Client: A tyrosine near the target's C-terminus stands out at this site, with both of the binder's contacting helices leaning on it. The target is large ribosomal subunit protein uL23 from unclassified Candidatus Melainabacteria, possibly just one domain of it.

The target sequence is: MAKNISDIIIKPLITEKSTALSQFNKYTFEVAKDASKSAIKNAFEVIFPDRKIKGIQTIKIKGHRRRTKAGYKLPIDSKKAVLTIEGPRIEYFPEVS

The starting minibinder, 93 residues long, is: GDDDDDEEKFPRALFGLLVAIIEFIKGKGSAGKVFDKAKKLAKIIKKSKNFERELRQLKHMFEEILERVKDNPEARKVIIKVYDEILKLLKEQ

In silico complex, binder last:
């Protein structure tokens, strides 16, 4: 409950697809792999209190990293969240086209 | 350090600064972390092909933050100093 918001919402994911989704007020973030939808909602509302969340879709991402060196496969799972919002667009983030 | 081989640029750095400021305001972070994020952001904006747009987005974020803390003069003082530091770094050659 008293976790920092940076422990729940880690960073925005900026890809061609996520940028296209932002035109429809859908914003994609990497989130803690164990974050619940309600934890993500609460953290997002602290960051952006003037936006209302209409929906949250979470997707687990199986990771594999480290090609350099030994690259000893220690997969690091992650999670992304696509948040659909109502309210002003998040103008701090990029828009496509 | 990190692996920052062209992952994000401005939007990630801006978000990182925003979150650091919010955590500072809520007493969960330090001013030093905020300044570190601000310095990283300034370097990104300085080299950006989208300098004017990114500067406008930065100004907008700080305006919203300053309104959020209008009743907290100590926080406002630190936030204004962070903004001024970014502008100073953008002018350095």
């Amino acid at each position: 409950m008293a976790k920092n918001i940076s422990d729940i919402i880690i960073k925005p994911l900026i890809t061609e697809k996520s940028t296209a989704l932002s035109q429809f007020n859908k914003y994609t973030f990497e989130v803690a792999k164990d974050a619940s939808k309600s934890a993500i909602k609460n953290a997002f509302e602290v960051i952006f209190p003037d936006r209302k969340i209409k929906g949250i879709q979470t997707i687990k991402i199986k990771g594999h990293r480290r090609r350099t060196k030994a690259g000893y496969k220690l997969p690091i799972d992650s999670k992304k969240a696509v948040l659909t919002i109502e309210g002003p667009r998040i103008e701090y983030f990029p828009e496509v086209s | 350090g990190d692996d920052d081989d062209d992952e994000e640029k401005f939007p990630r750095a801006l978000f990182g600064l925003l979150v650091a400021i919010i955590e500072f305001i809520k007493g969960k972070g330090s001013a030093g972390k905020v300044f570190d994020k601000a310095k990283k952001l300034a370097k990104i904006i300085k080299k950006s092909k989208n300098f004017e747009r990114e500067l406008r987005q930065l100004k907008h974020m700080f305006e919203e933050i300053l309104e959020r803390v209008k009743d907290n003069p100590e926080a406002r003082k630190v936030i204004i100093k962070v903004y001024d530091e970014i502008l100073k770094l953008l002018k350095e050659q």

Consultant: That is the target's Tyr92. Binder helix 1 runs past it and a hydrophobic patch around the target's Pro12, Phe29, Ile47 and Phe48, while helix 3 meets it from alongside. The structures are computed, and every effect on binding is a judgment from a prediction model's scoring of the interface, with nothing measured. Each mutation is in the binder, and each variant is compared with the baseline, the best design so far.

Client: What happens with p.Phe15Ile and p.Leu18Ile?

Consultant: Phe15 lies against the target's Ile9, Lys11, Pro12, Phe29, Ile47 and Phe48, and Leu18 against Ile47, Phe48 and Tyr92. The variant is far inferior by the score, with no reliable binding pose. Short, branched isoleucines probably fill this patch poorly, though either could be responsible.

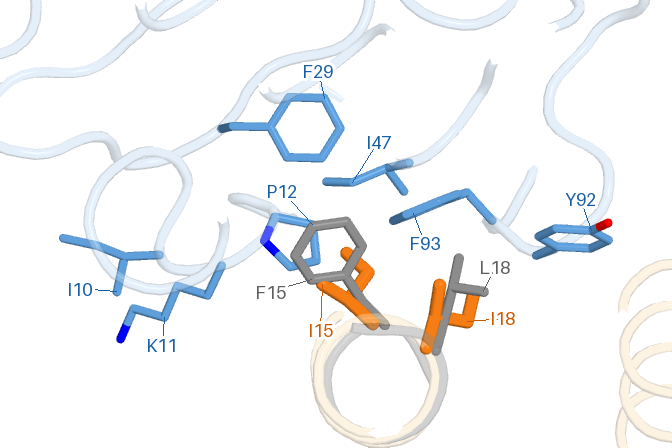
Mutations p.Phe15Ile and p.Leu18Ile are overlaid on the baseline's pose near target Pro12, Phe29 and Ile47, with old side chains gray, new ones orange and target residues blue. These views use one predicted model apiece and draw its polar contacts as dashes; the description keeps to bonds found in a majority of the models.

Client: And p.Phe15Tyr with p.Leu18Ala, replacing the same hydrophobic pair?

Consultant: This is predicted to weaken binding greatly, and again the model cannot place the binder confidently. Tyrosine may bury a hydroxyl without a partner, while alanine may leave a gap.

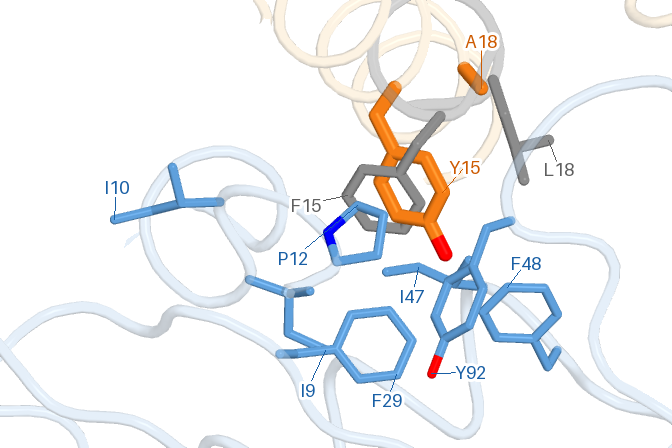
Mutations p.Phe15Tyr and p.Leu18Ala appear near target Pro12, Phe29, Ile47 and Phe48.

Client: What about p.Glu8Gln and p.Arg12Thr?

Consultant: Glu8 has no steady contact, and Arg12 rests against the target's Lys11, positive beside positive. The pair is computed to be favorable and becomes the baseline. Gln8 packs against the target's Ile14 and hydrogen-bonds to its backbone, while Thr12 still touches Lys11. Both the new bond and the relief of repulsion could contribute.

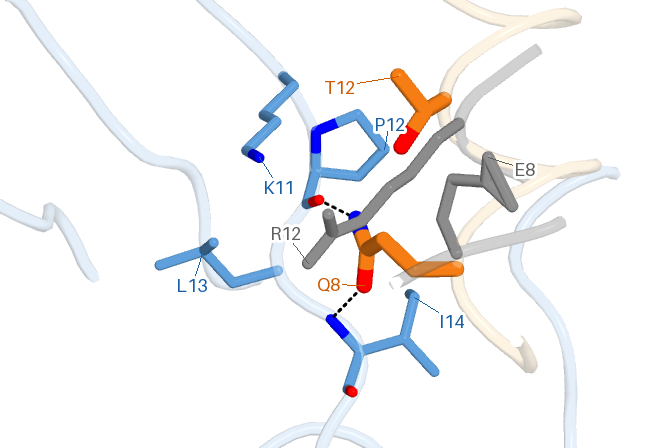
Mutations p.Glu8Gln and p.Arg12Thr are shown with target Lys11, Pro12 and Ile14.

Client: How do p.Leu18Arg and p.Glu67Arg fare?

Consultant: In this baseline, Leu18 touches the target's Ile47 and Phe48, and Glu67 has no stable partner. The variant is superior by the score, so both mutations carry forward. Arg18 keeps that packing and hydrogen-bonds to Tyr92, despite the target's positive Arg51 nearby. Binder Pro11 and Phe15 also reach Tyr92, while Met61 leaves it. Arginine's greasy stem and polar tip plausibly suit this spot, although Arg67, still out of contact, could matter indirectly.

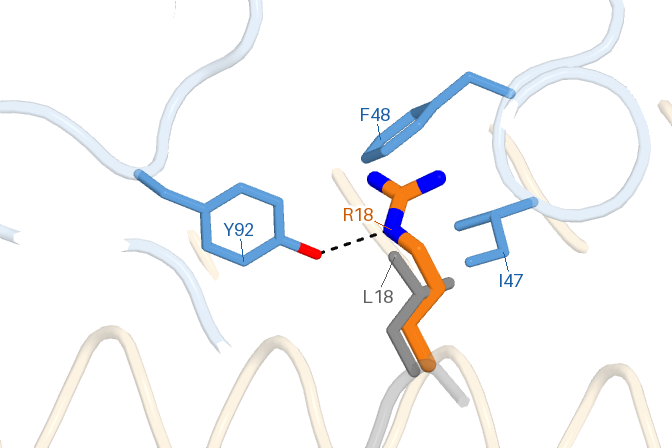
Mutation p.Leu18Arg is shown with target Ile47, Phe48 and Tyr92.

Client: Further along helix 1, what of p.Ile22Val and p.Glu23Arg?

Consultant: Ile22 contacts the target's Ile5 and Ile47. Glu23 touches Asn4 and Ile5, hydrogen-bonding to Ser6 and the backbone there. Together the mutations are predicted to strengthen binding, and they join the baseline. Val22 sits against Val46 and Ile47, while Arg23 hydrogen-bonds to Asn4 and gives up the Ser6 bonds. The helix may seat better this way, but neither mutation is isolated.

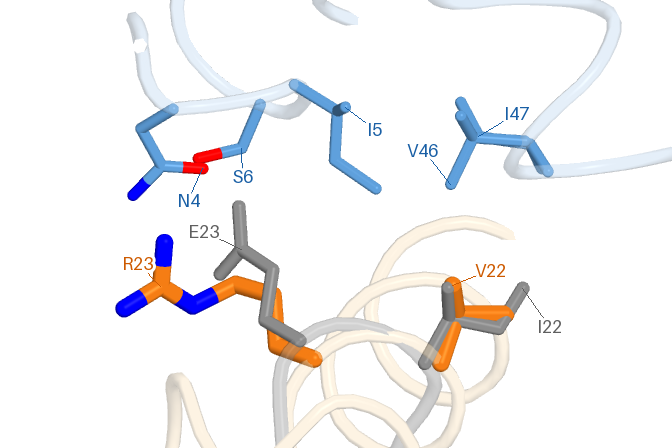
Mutations p.Ile22Val and p.Glu23Arg appear beside target Asn4, Ile5, Ser6, Val46 and Ile47.

Client: What comes of p.Gln8Phe and p.His60Tyr?

Consultant: Gln8 now hydrogen-bonds to the target backbone at Pro12 and Ile14, and His60 to the target's Glu91. The variant is computed to be unfavorable. Phe8 still touches Ile14 and Tyr60 touches Glu91, but neither hydrogen-bonds. Those losses may outweigh a new salt bridge from binder Arg18 to Glu91, which also acquires a like-charged neighbor in binder Glu64.

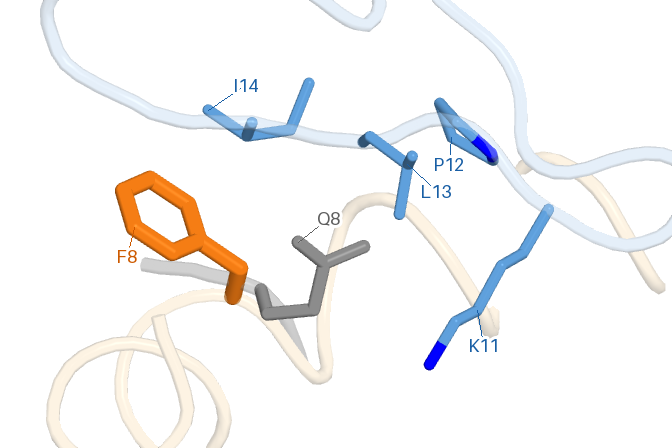
Mutation p.Gln8Phe is shown with target Pro12, Leu13 and Ile14.

Client: And p.Pro11Leu with p.Glu23's return, p.Arg23Glu?

Consultant: Pro11 rests on the target's Ile14 and Tyr92, and Arg23 bonds to Asn4. By the score, this is inferior. Leu11 extends to Pro94 and Glu23 recovers its bonds around Ser6, so the contacts offer no clear explanation.

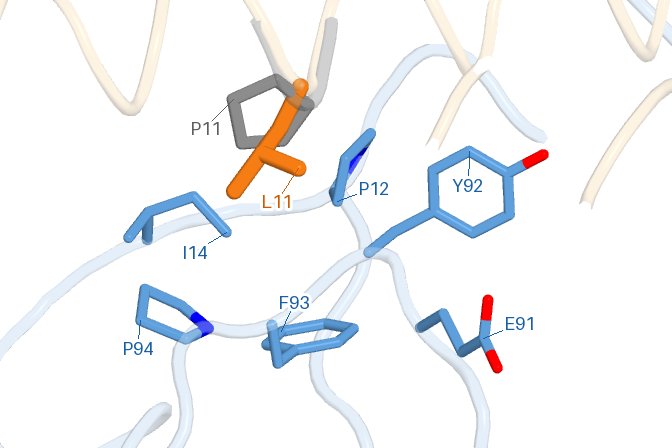
Mutation p.Pro11Leu is shown with target Ile14, Tyr92 and Pro94.

Client: What do p.His60Ile and p.Ile80Leu do?

Consultant: His60 packs and bonds with the target's Glu91, while Ile80, in helix 4, makes no steady contact. The prediction is weaker binding. Ile60 only grazes Glu91, and Leu80 stays off the interface. Losing a polar partner for the carboxylate is a plausible cause, though an effect of Leu80 on the fold remains possible.

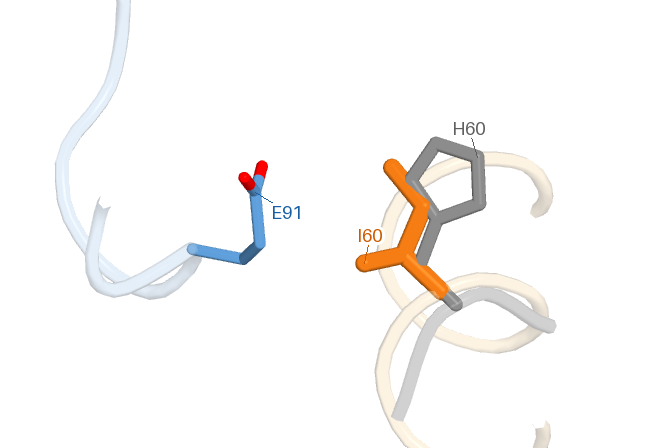
Mutation p.His60Ile appears beside target Glu91.

Client: How about p.Leu14Gln and p.Phe15Met?

Consultant: Leu14 leans on the target's Tyr92, and Phe15 spans the hydrophobic patch. This variant is computed to be strongly unfavorable. Gln14 still touches Tyr92, but Met15 loses Ile10, Ile47 and Phe48. A slender methionine seems unable to cover as much as the ring does.

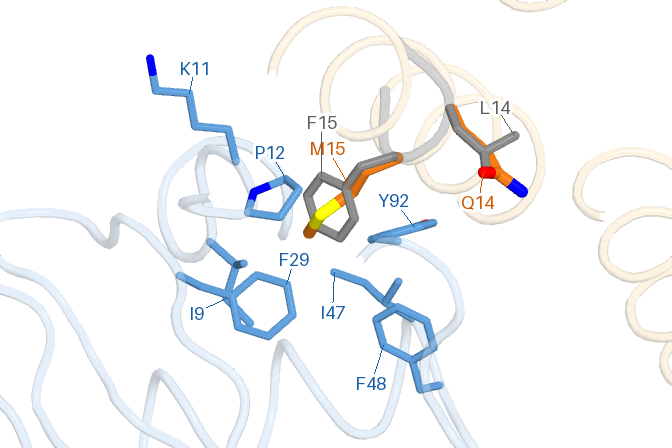
Mutations p.Leu14Gln and p.Phe15Met are shown with target Pro12, Phe29, Ile47, Phe48 and Tyr92.

Client: What does p.Pro11Gln do alone?

Consultant: Pro11 contacts the target's Ile14 and Tyr92. The score is essentially unchanged, and the baseline keeps proline. Gln11 touches the same residues, which suggests that the proline ring is not essential.

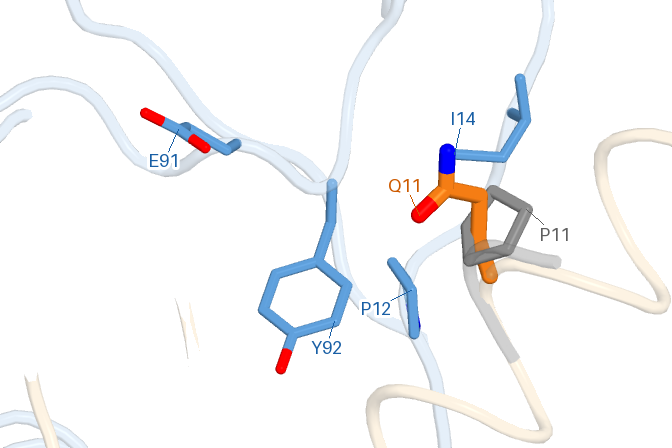
Mutation p.Pro11Gln appears with target Ile14 and Tyr92.

Client: And p.Thr12Val with p.Arg68Ala?

Consultant: Thr12 touches the target's Lys11. Arg68 packs against Pro49 and hydrogen-bonds to the Val46 backbone. The pair is predicted to weaken binding. Val12 keeps its contact, but Ala68 hardly reaches Pro49 and loses the bond. Binder Gln8 also loses its Pro12 bond and Ile14 packing, so both ends of the interface may loosen.

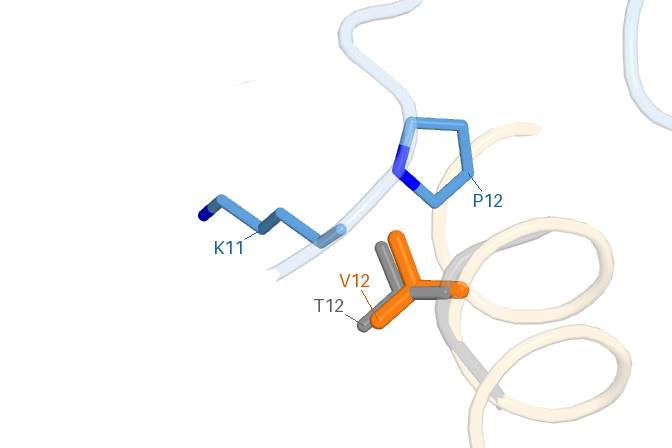
Mutation p.Thr12Val is shown with target Lys11 and Pro12.

Client: What is the call on p.Arg18Ile and p.His60Arg?

Consultant: Arg18 touches the target's Ile47 and Phe48 and bonds to Tyr92, while His60 bonds to Glu91. The variant is markedly inferior by the score. Arg60 forms a salt bridge with Glu91, but Ile18 retains only Phe48. The lost reach at position 18 is a likely cause, though Arg60 may share the blame.

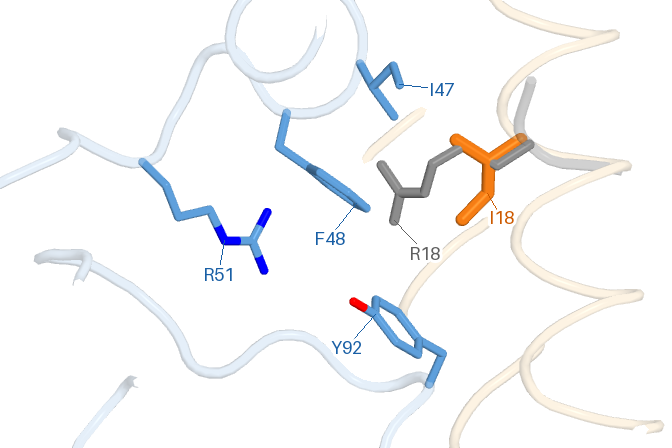
Mutation p.Arg18Ile is shown with target Ile47, Phe48, Arg51 and Tyr92.

Client: What about p.Glu63Arg?

Consultant: Glu63, in helix 3, has no steady target contact. The mutation is computed to be unfavorable. Arg63 has none either, but binder His60 loses its hydrogen bond to the target's Glu91. The charge reversal may disturb that nearby histidine.

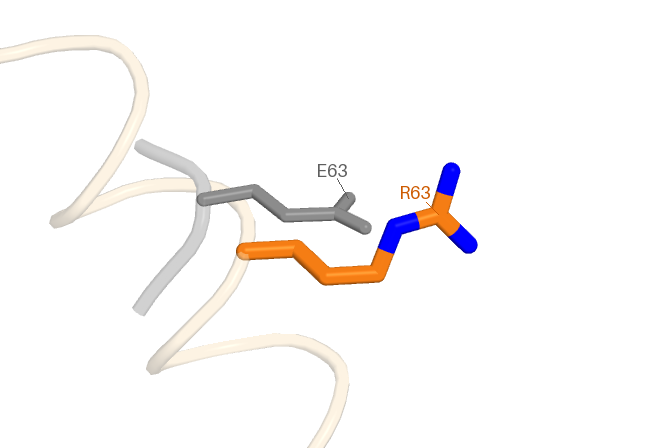
Mutation p.Glu63Arg is shown, with no target residue close enough to draw.

Client: And p.Asp71Asn with p.Lys77Arg?

Consultant: Neither Asp71, in a loop, nor Lys77, in helix 4, engages the target. Predicted binding is about the same, and the baseline stands. The replacements also stay clear, as one might expect of conservative changes away from the site.

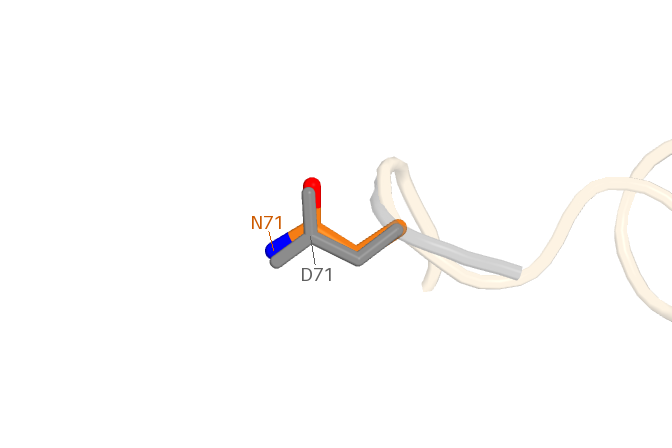
Mutation p.Asp71Asn is shown, with no target residue in drawing range.

Client: How do p.Phe15Asp and p.Glu64Ser turn out?

Consultant: Phe15 fills the hydrophobic patch, and Glu64 forms a salt bridge with the target's Arg51, close to Asp50. Binding is predicted to weaken sharply, with no dependable pose. Burying a charge among hydrophobic residues is probably costly, and serine cannot make the salt bridge.

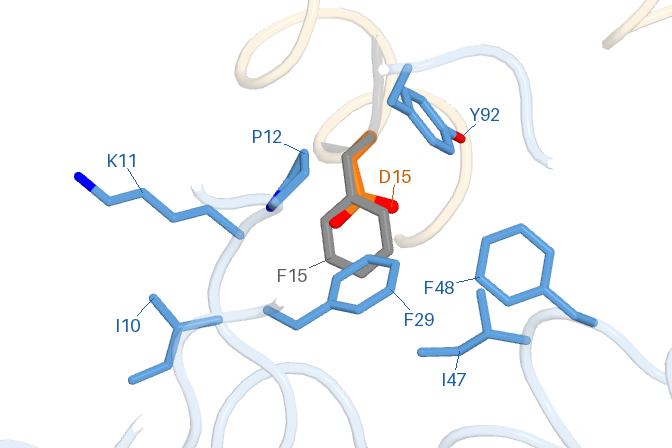
Mutation p.Phe15Asp is overlaid on the baseline's pose near target Pro12, Phe29, Ile47 and Phe48.

Client: What of p.Gln8Asn and p.Leu14Gln?

Consultant: Gln8 bonds to the target backbone at Pro12 and Ile14, and Leu14 touches Tyr92. This is inferior by the score. Asn8 and Gln14 keep their packing, but the backbone bonds vanish, perhaps because asparagine is too short. Gln14 also appeared with Met15, and the milder loss here suggests that methionine caused much of that drop.

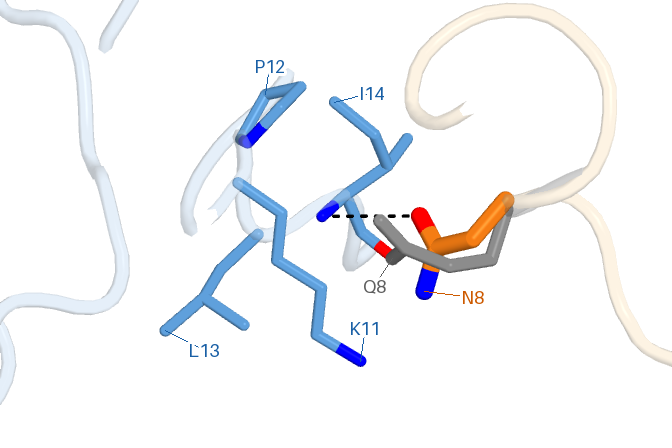
Mutation p.Gln8Asn appears with target Pro12, Leu13 and Ile14.

Client: What happens with p.Gln57Tyr?

Consultant: Gln57, in helix 3, hydrogen-bonds to the backbone of the target's Glu91. The mutation is predicted to strengthen binding and enters the baseline. Tyr57 packs against Glu91 and Tyr92, and hydrogen-bonds to Arg89 and the Phe93 backbone. Binder Arg53 now touches Pro94, and Arg56 forms a salt bridge with Glu95. As the sole change, tyrosine earns the credit, probably by offering this loop both a ring and a hydroxyl.

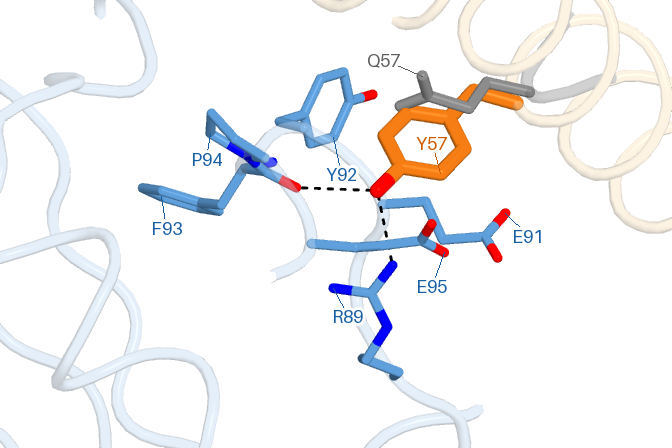
Mutation p.Gln57Tyr is shown with target Arg89, Glu91, Tyr92 and Phe93.

Client: And p.Phe15Met with p.His60Tyr?

Consultant: Phe15 still covers the patch, and His60 bonds to the target's Glu91. The pair is computed to be highly unfavorable. Met15 again loses Ile10, Ile47 and Phe48, and Tyr60 touches Glu91 without bonding. Both methionine variants fall steeply, which points toward position 15.

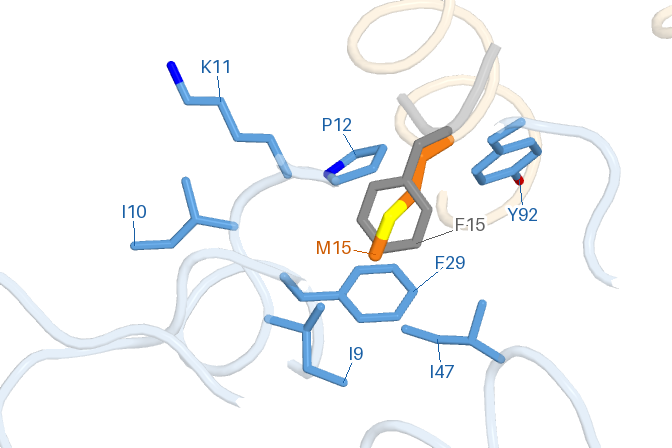
Mutation p.Phe15Met appears with target Ile10, Pro12, Phe29 and Ile47.

Client: How does p.Leu14Phe fare?

Consultant: Leu14 rests against the target's Tyr92. The variant is inferior by the score. Phe14 keeps that contact, but binder Tyr57 loses Tyr92, Arg56 loses Glu95, and Arg68 loses its bond to the Ile47 backbone. The larger ring may crowd helix 3 out of position.

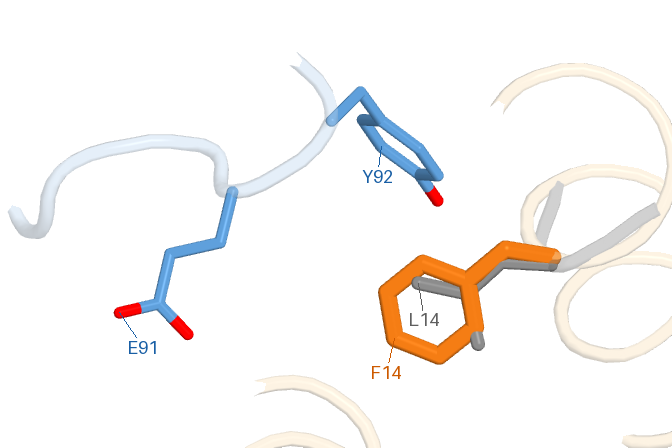
Mutation p.Leu14Phe is shown with target Glu91 and Tyr92.

Client: Which design is best overall?

Consultant: It is the baseline carrying p.Glu8Gln, p.Arg12Thr, p.Leu18Arg, p.Ile22Val, p.Glu23Arg, p.Gln57Tyr and p.Glu67Arg. It is far superior to the start by the score, and its interface is predicted with confidence.

Its sequence is: GDDDDDEQKFPTALFGLRVAIVRFIKGKGSAGKVFDKAKKLAKIIKKSKNFERELRYLKHMFEEILRRVKDNPEARKVIIKVYDEILKLLKEQ

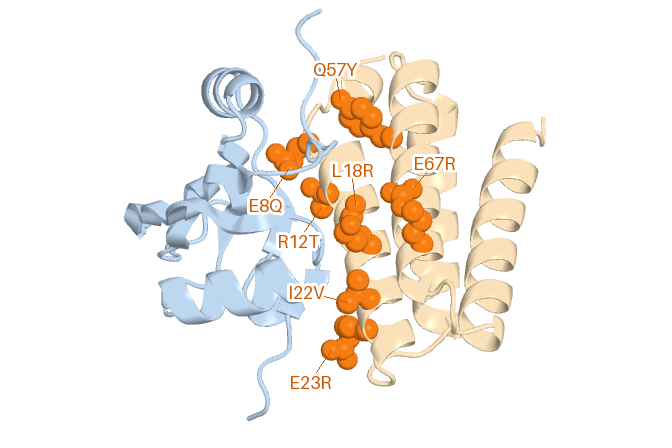
The final complex has the target in pale blue, the binder in pale orange and the side chains that differ from the start as orange spheres.

Client: So what does this target want from a binder?

Consultant: The predictions favor phenylalanine at binder position 15, covering the target's patch around Pro12, Phe29, Ile47 and Phe48. Around the target's Tyr92, they favor leucine at 14, a long, polar-tipped arginine at 18 and tyrosine at 57. At the rim they favor hydrogen-bonding side chains: binder Gln8 and Arg68 for the target backbone, and His60 for Glu91. Binder Thr12 beside the target's Lys11, and Val22 with Arg23 near Ile5, belong to favorable combinations, while position 11 tolerates glutamine.

They argue against replacing Phe15, shortening residue 18, enlarging Leu14, reversing the charge at 63 or trading rim hydrogen bonds for packing alone. Most of these lessons come from paired mutations, so the individual calls on Tyr57, Leu14 and Glu63 are the cleanest.